Target, a viral Holliday junction resolvase: MSNAAAAKGTRFETSIVKKLTELTGIKYIRVPLSGASTFAKGDIMIDLRSGKMSNYCIECKSYADDQITGNLLYPGGQVFDQWLEQTFRQATNMSSKPMLIFKKDRGKPIVALDFEVPEVVNQMRVTRKTGTVYLYLFDDVMPLIKDTLYK

Starting binder, a 123-residue nanobody (VHH): QVQLQESGGGLVQPGGSLRLSCAASGDLSNLYATGWYRQAPGHQRELVAVKFLGDRIYYTESVKGRFTISRDNARKMVYLQMNSLKPEDTAVYYCNAQLYRIDGDTVTFEEYWGQGTQVTVSS

The site on the target comprises strand residues Ile29, Arg30 and Met45, a loop running from Ser37 to Ala40, helical residues including Leu48, Arg49 and Thr92 to Met94, and nearby loop residues such as Lys27 and Met53. Numbering is sequential along each chain and follows no antibody scheme. All structures and binding effects described here are computed, not measured. The starting design cannot be placed on the target with confidence, and it serves as the first working design.

The mutation Y58F, in CDR2, leaves the binder's predicted hold on the target about the same. Phe58 is modelled against target Asn93, but there is no reliable starting pose to show what the tyrosine hydroxyl does. The mutation is not kept.

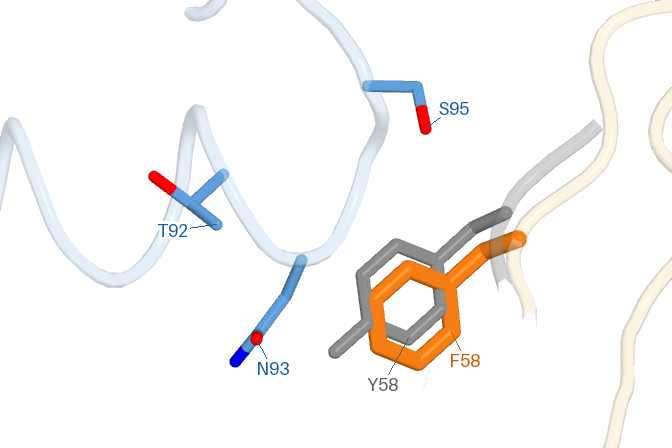
Y58F near target Thr92, Asn93 and Ser95, with the old side chain in gray, the new one in orange and target residues in blue. In every panel, a dashed line is a polar contact in that particular model; the description keeps to bonds found in a majority of the models.

The T34V/L53I/Y100E variant is expected to bind less strongly. It alters all three CDRs, removing a hydroxyl, moving an aliphatic branch and replacing an aromatic ring with a carboxylate. Neither design has a dependable pose, so contacts cannot explain the loss, and no single mutation can be blamed. The starting design stays.

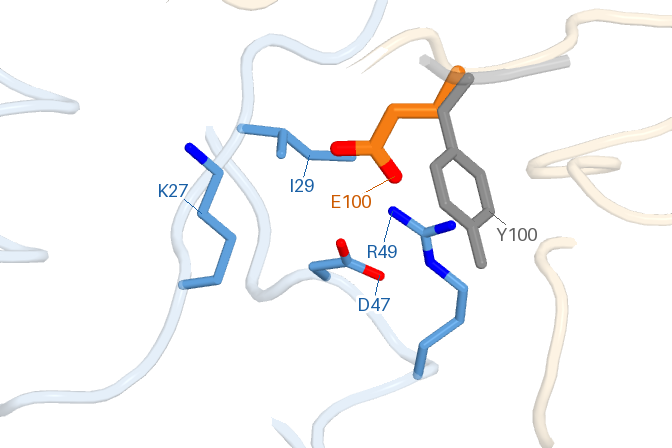
Y100E near target Lys27, Ile29, Asp47 and Arg49, with the old binder superimposed on the new pose.

As a result of R56S/Y100K/D105I, predicted affinity decreases. CDR2 loses a positive charge, while CDR3 gains one and loses a negative charge. The binding geometry remains unresolved, and the variant is dropped. Both triple variants replace binder Tyr100, although neither isolates its effect.

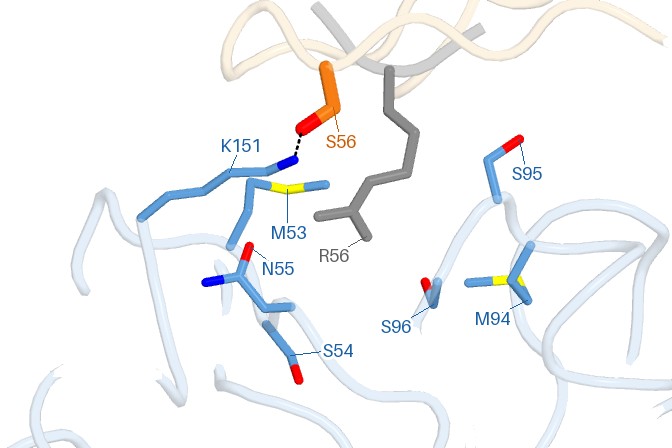
R56S near target Met53 to Asn55, Met94 to Ser96, and Lys151.

Computed affinity following Y58L turns out essentially unchanged. Like phenylalanine, leucine at this CDR2 position rests on target Asn93, suggesting that the starting design gains little from either the ring or its hydroxyl. Binder Tyr58 is retained.

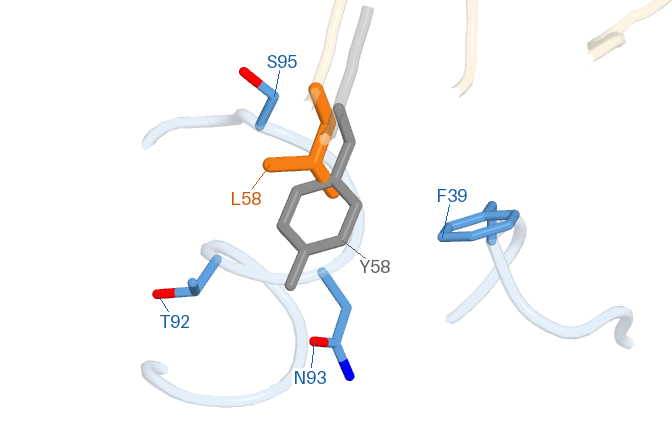
Y58L near target Phe39, Thr92, Asn93 and Ser95.

Against the working design, the G54Q variant wins on predicted affinity. Where glycine offers no side chain, Gln54 reaches from CDR2 to touch target Met53 and Lys151 and hydrogen-bonds to the Lys151 backbone. The added reach and polar amide may help settle the binder into a defined pose. G54Q is carried forward.

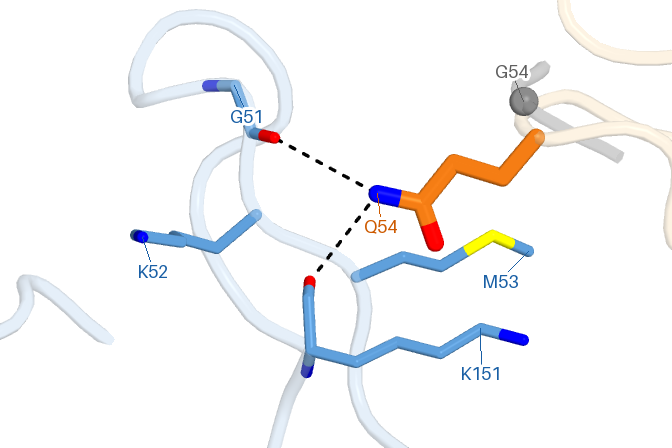
G54Q near target Gly51, Lys52, Met53 and Lys151.

A33V, in CDR1, is predicted to destabilize the complex. Both alanine and valine contact target Phe39. Binder Tyr32 gains a hydrogen bond to the Phe39 backbone, but binder Gln54 loses its bond to target Lys151, and binder Tyr58 leaves target Thr92 and Asn93. The branched side chain may be too bulky here, displacing CDR2. Alanine stays.

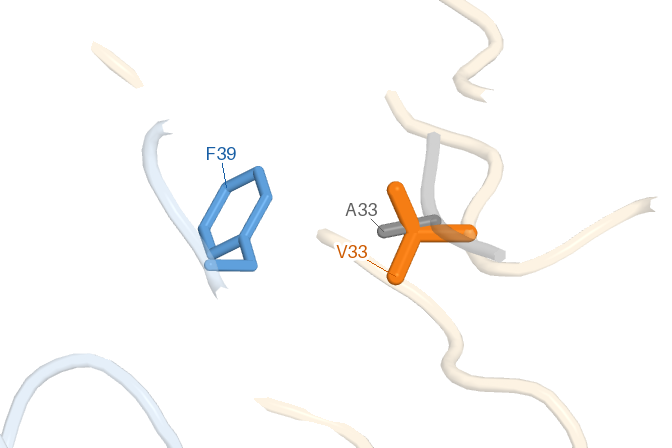
A33V beside target Phe39.

The mutation D105Y, in CDR3, loosens the binder's modelled hold. Asp105 forms a salt bridge with target Lys27, whereas tyrosine only lies against that lysine. The main-chain hydrogen bond with target Arg30 survives, but binder Gln54 loses contact with target Met53. Either lost charge or added bulk could be responsible, and the mutation is discarded.

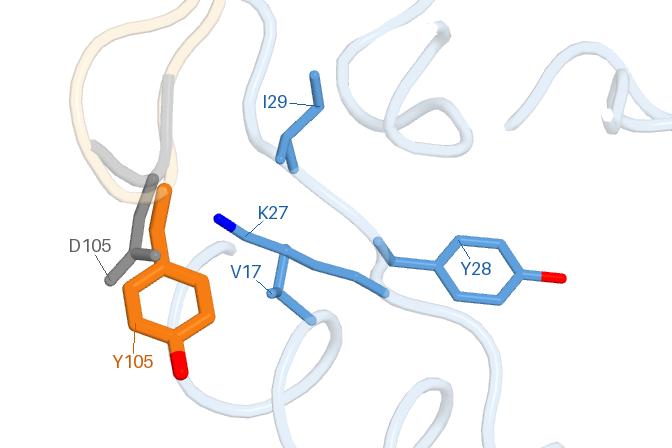
D105Y near target Val17, Lys27, Tyr28 and Ile29.

The Y32F variant is predicted to bind more strongly. This CDR1 ring keeps its contacts with target Leu48 and Met53 and exchanges Ala40 and Met45 for Lys41 and Met94. Binder Gln98 gains a hydrogen bond to target Lys41, while binder Ala33 and Tyr37 lose touch with target Phe39. A ring without a hydroxyl plausibly suits this leucine- and methionine-rich surface better. Y32F joins the working design.

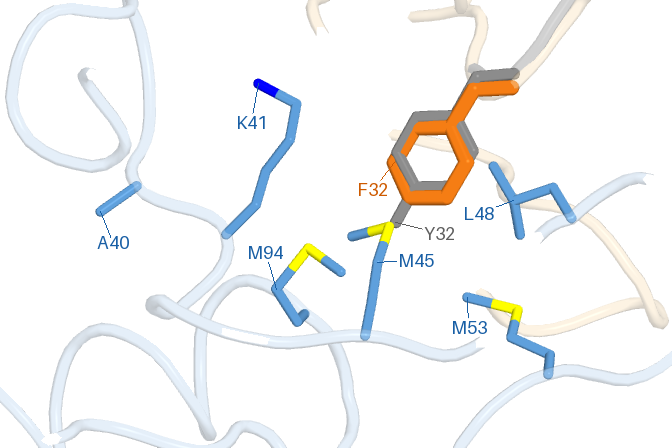
Y32F among target Ala40, Lys41, Met45, Leu48, Met53 and Met94.

As a result of Q98V, in CDR3, computed affinity decreases sharply. Valine contacts target Phe39 but cannot replace the glutamine's hydrogen bond to target Lys41. Binder Phe32 and Phe109 also leave that lysine, and binder Thr106 leaves target Pro32. Restored packing around target Phe39 and Ala40 does not compensate, suggesting that this position needs a polar group. The mutation is rejected.

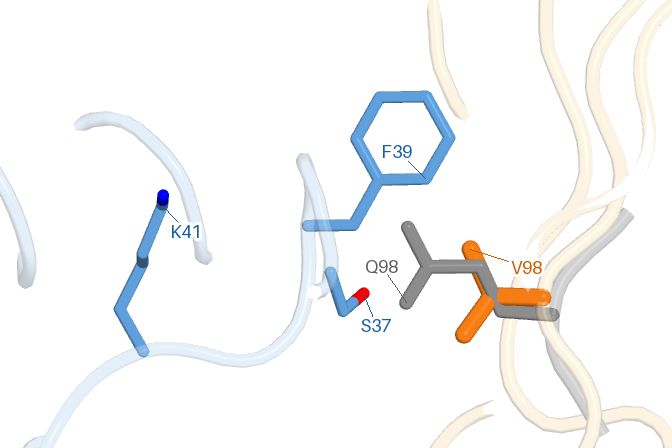
Q98V near target Ser37, Phe39 and Lys41.

Predicted affinity following L53I/Q98N/G104A turns out higher. Binder Asn98 gives up the bond to target Lys41, instead lying against target Phe39 and hydrogen-bonding to its backbone and to Ser37. Binder Ala33 and Tyr37 regain Phe39, binder Phe32 moves from target Lys41 to Ala40, and binder Gln54 releases target Lys151. Binder Ile53 sits against target Met53, which leucine only grazes, while binder Ala104, like glycine, hardly reaches the target. The shorter amide may fit the target loop better, but its contribution is not isolated. All three mutations are carried forward.

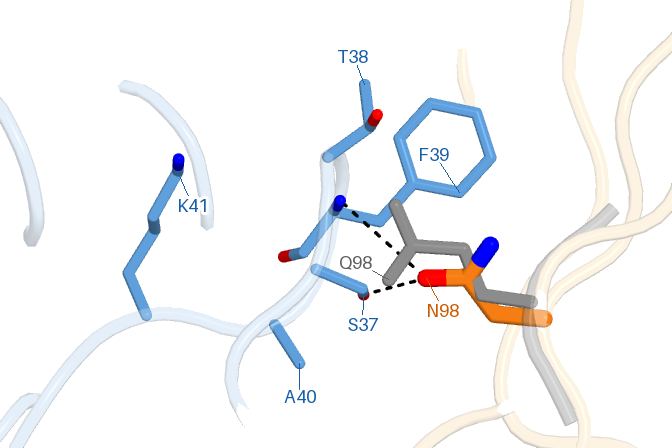
Q98N beside target Ser37 to Lys41.

Against this working design, the Y58F variant loses heavily on predicted affinity. Tyrosine touches target Thr92 and Asn93, whereas phenylalanine keeps only Thr92, and the hydrogen bond from binder Gln54 moves from the backbone of target Met53 to that of Gly51. Because the same mutation is neutral in the starting design, the hydroxyl seems to matter only once the surrounding interface is established. Tyrosine stays.

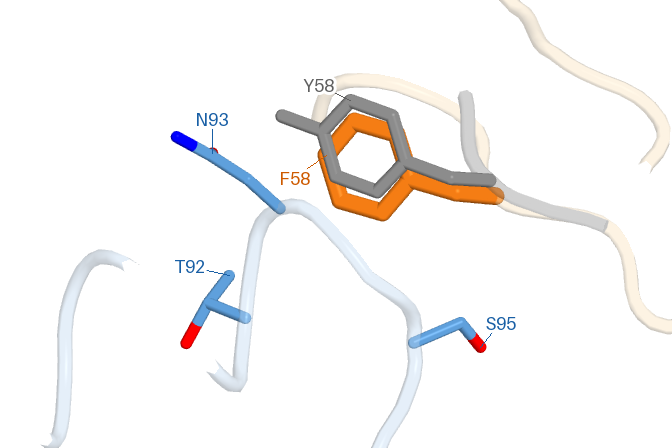
Y58F near target Thr92, Asn93 and Ser95.

D105H leaves the modelled stability of the complex about unchanged. Histidine loses the salt bridge to target Lys27 but preserves the main-chain bond with target Arg30. The negative charge therefore appears dispensable, and the penalty for tyrosine more likely reflects its size or its effect on other contacts. The working design keeps Asp105.

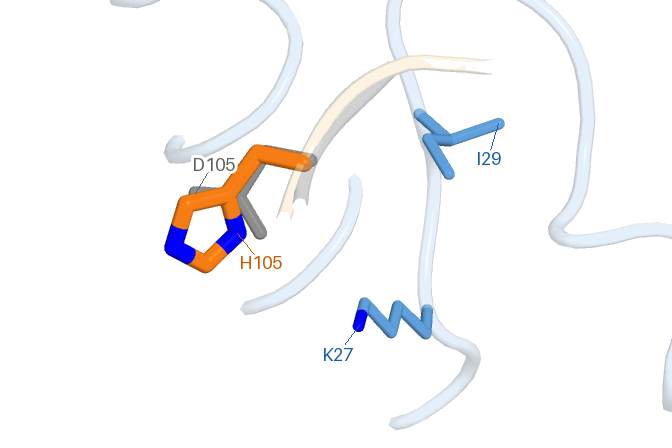
D105H near target Lys27 and Ile29.

The mutation Y100I, in CDR3, makes the predicted hold far looser. Tyr100 lies against target Leu48, and with isoleucine the binder can no longer be placed reliably. The broad ring may both cover the leucine and support the shape of CDR3, consistent with the losses in the variants carrying glutamate or lysine here. The mutation is not adopted.

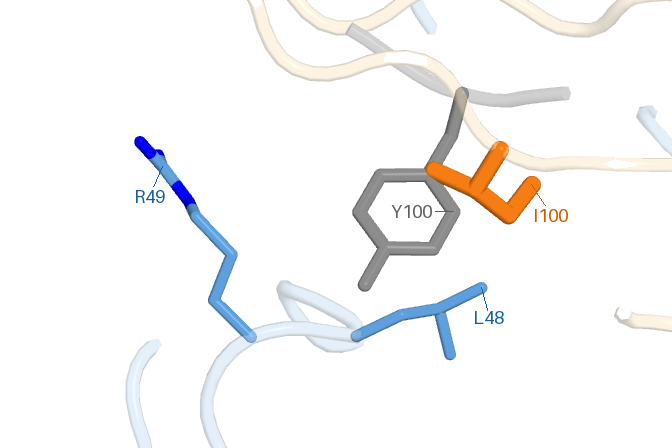
Y100I near target Leu48 and Arg49.

The F52I variant is expected to bind much less strongly. In CDR2, Phe52 spans target Phe39, Met53 and Met94, whereas isoleucine reaches only Phe39. Binder Phe32 also loses both methionines, and new contacts, including binder Val107 with target Met45, do not make up the difference. The ring apparently helps organize the hydrophobic center of the interface, and it is retained.

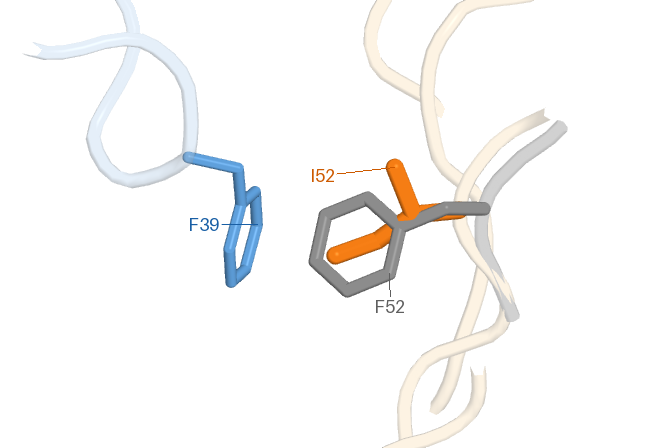
F52I beside target Phe39, with the old binder superimposed on the new pose.

As a result of F32V, predicted affinity decreases steeply. Phe32 touches target Ala40, Leu48, Met53 and Met94, while valine meets Leu48 and Arg49. The binder shifts, and its Ala33, Tyr37 and Leu47 all lose target Phe39. Valine is probably too small to fill the space that either aromatic ring occupies, and the mutation is discarded.

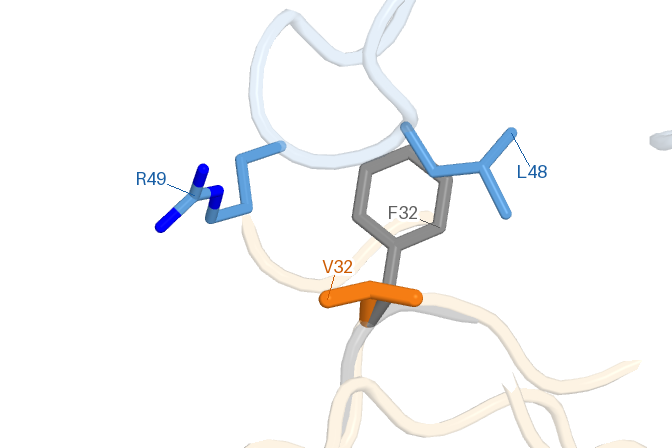
F32V near target Leu48 and Arg49, with the old binder superimposed on the new pose.

The best design overall carries Y32F/L53I/G54Q/Q98N/G104A. It is predicted to bind far better than the start, with moderate confidence in the modelled interface.

Final sequence: QVQLQESGGGLVQPGGSLRLSCAASGDLSNLFATGWYRQAPGHQRELVAVKFIQDRIYYTESVKGRFTISRDNARKMVYLQMNSLKPEDTAVYYCNANLYRIDADTVTFEEYWGQGTQVTVSS

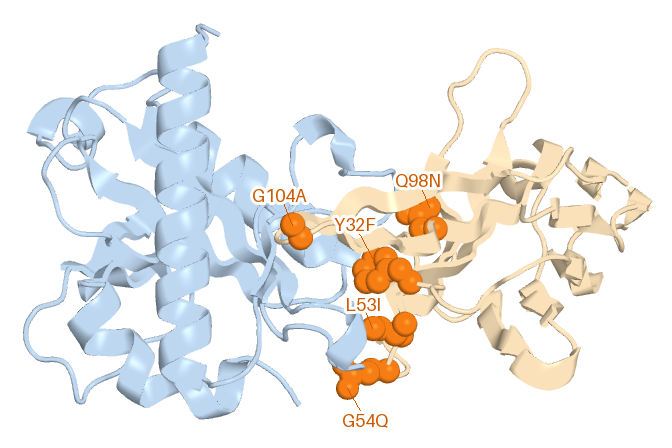
The final complex, with the target in pale blue, the binder in pale orange and side chains that differ from the start as orange spheres.

For this target, the predictions favor an aromatic center: binder Phe32 and Phe52 against target Met53 and Met94, and binder Tyr100 against target Leu48. Target Phe39 is best surrounded by binder Phe52, Val50, a small Ala33, and framework Tyr37 and Leu47. They also favor hydrogen-bonding side chains at binder positions 98 and 54, here asparagine facing the target's Ser37 loop and glutamine reaching its Met53 backbone, with binder Tyr58 against target Thr92 and Asn93. Binder residues 105 and 107 pair with target Arg30 through the main chain, and position 105 accepts aspartate or histidine. The changes to avoid, by these predictions, are branched aliphatic replacements for the rings at binder positions 32, 52 and 100, valine at 33 or 98, tyrosine at 105, and removal of the Tyr58 hydroxyl once the interface has formed.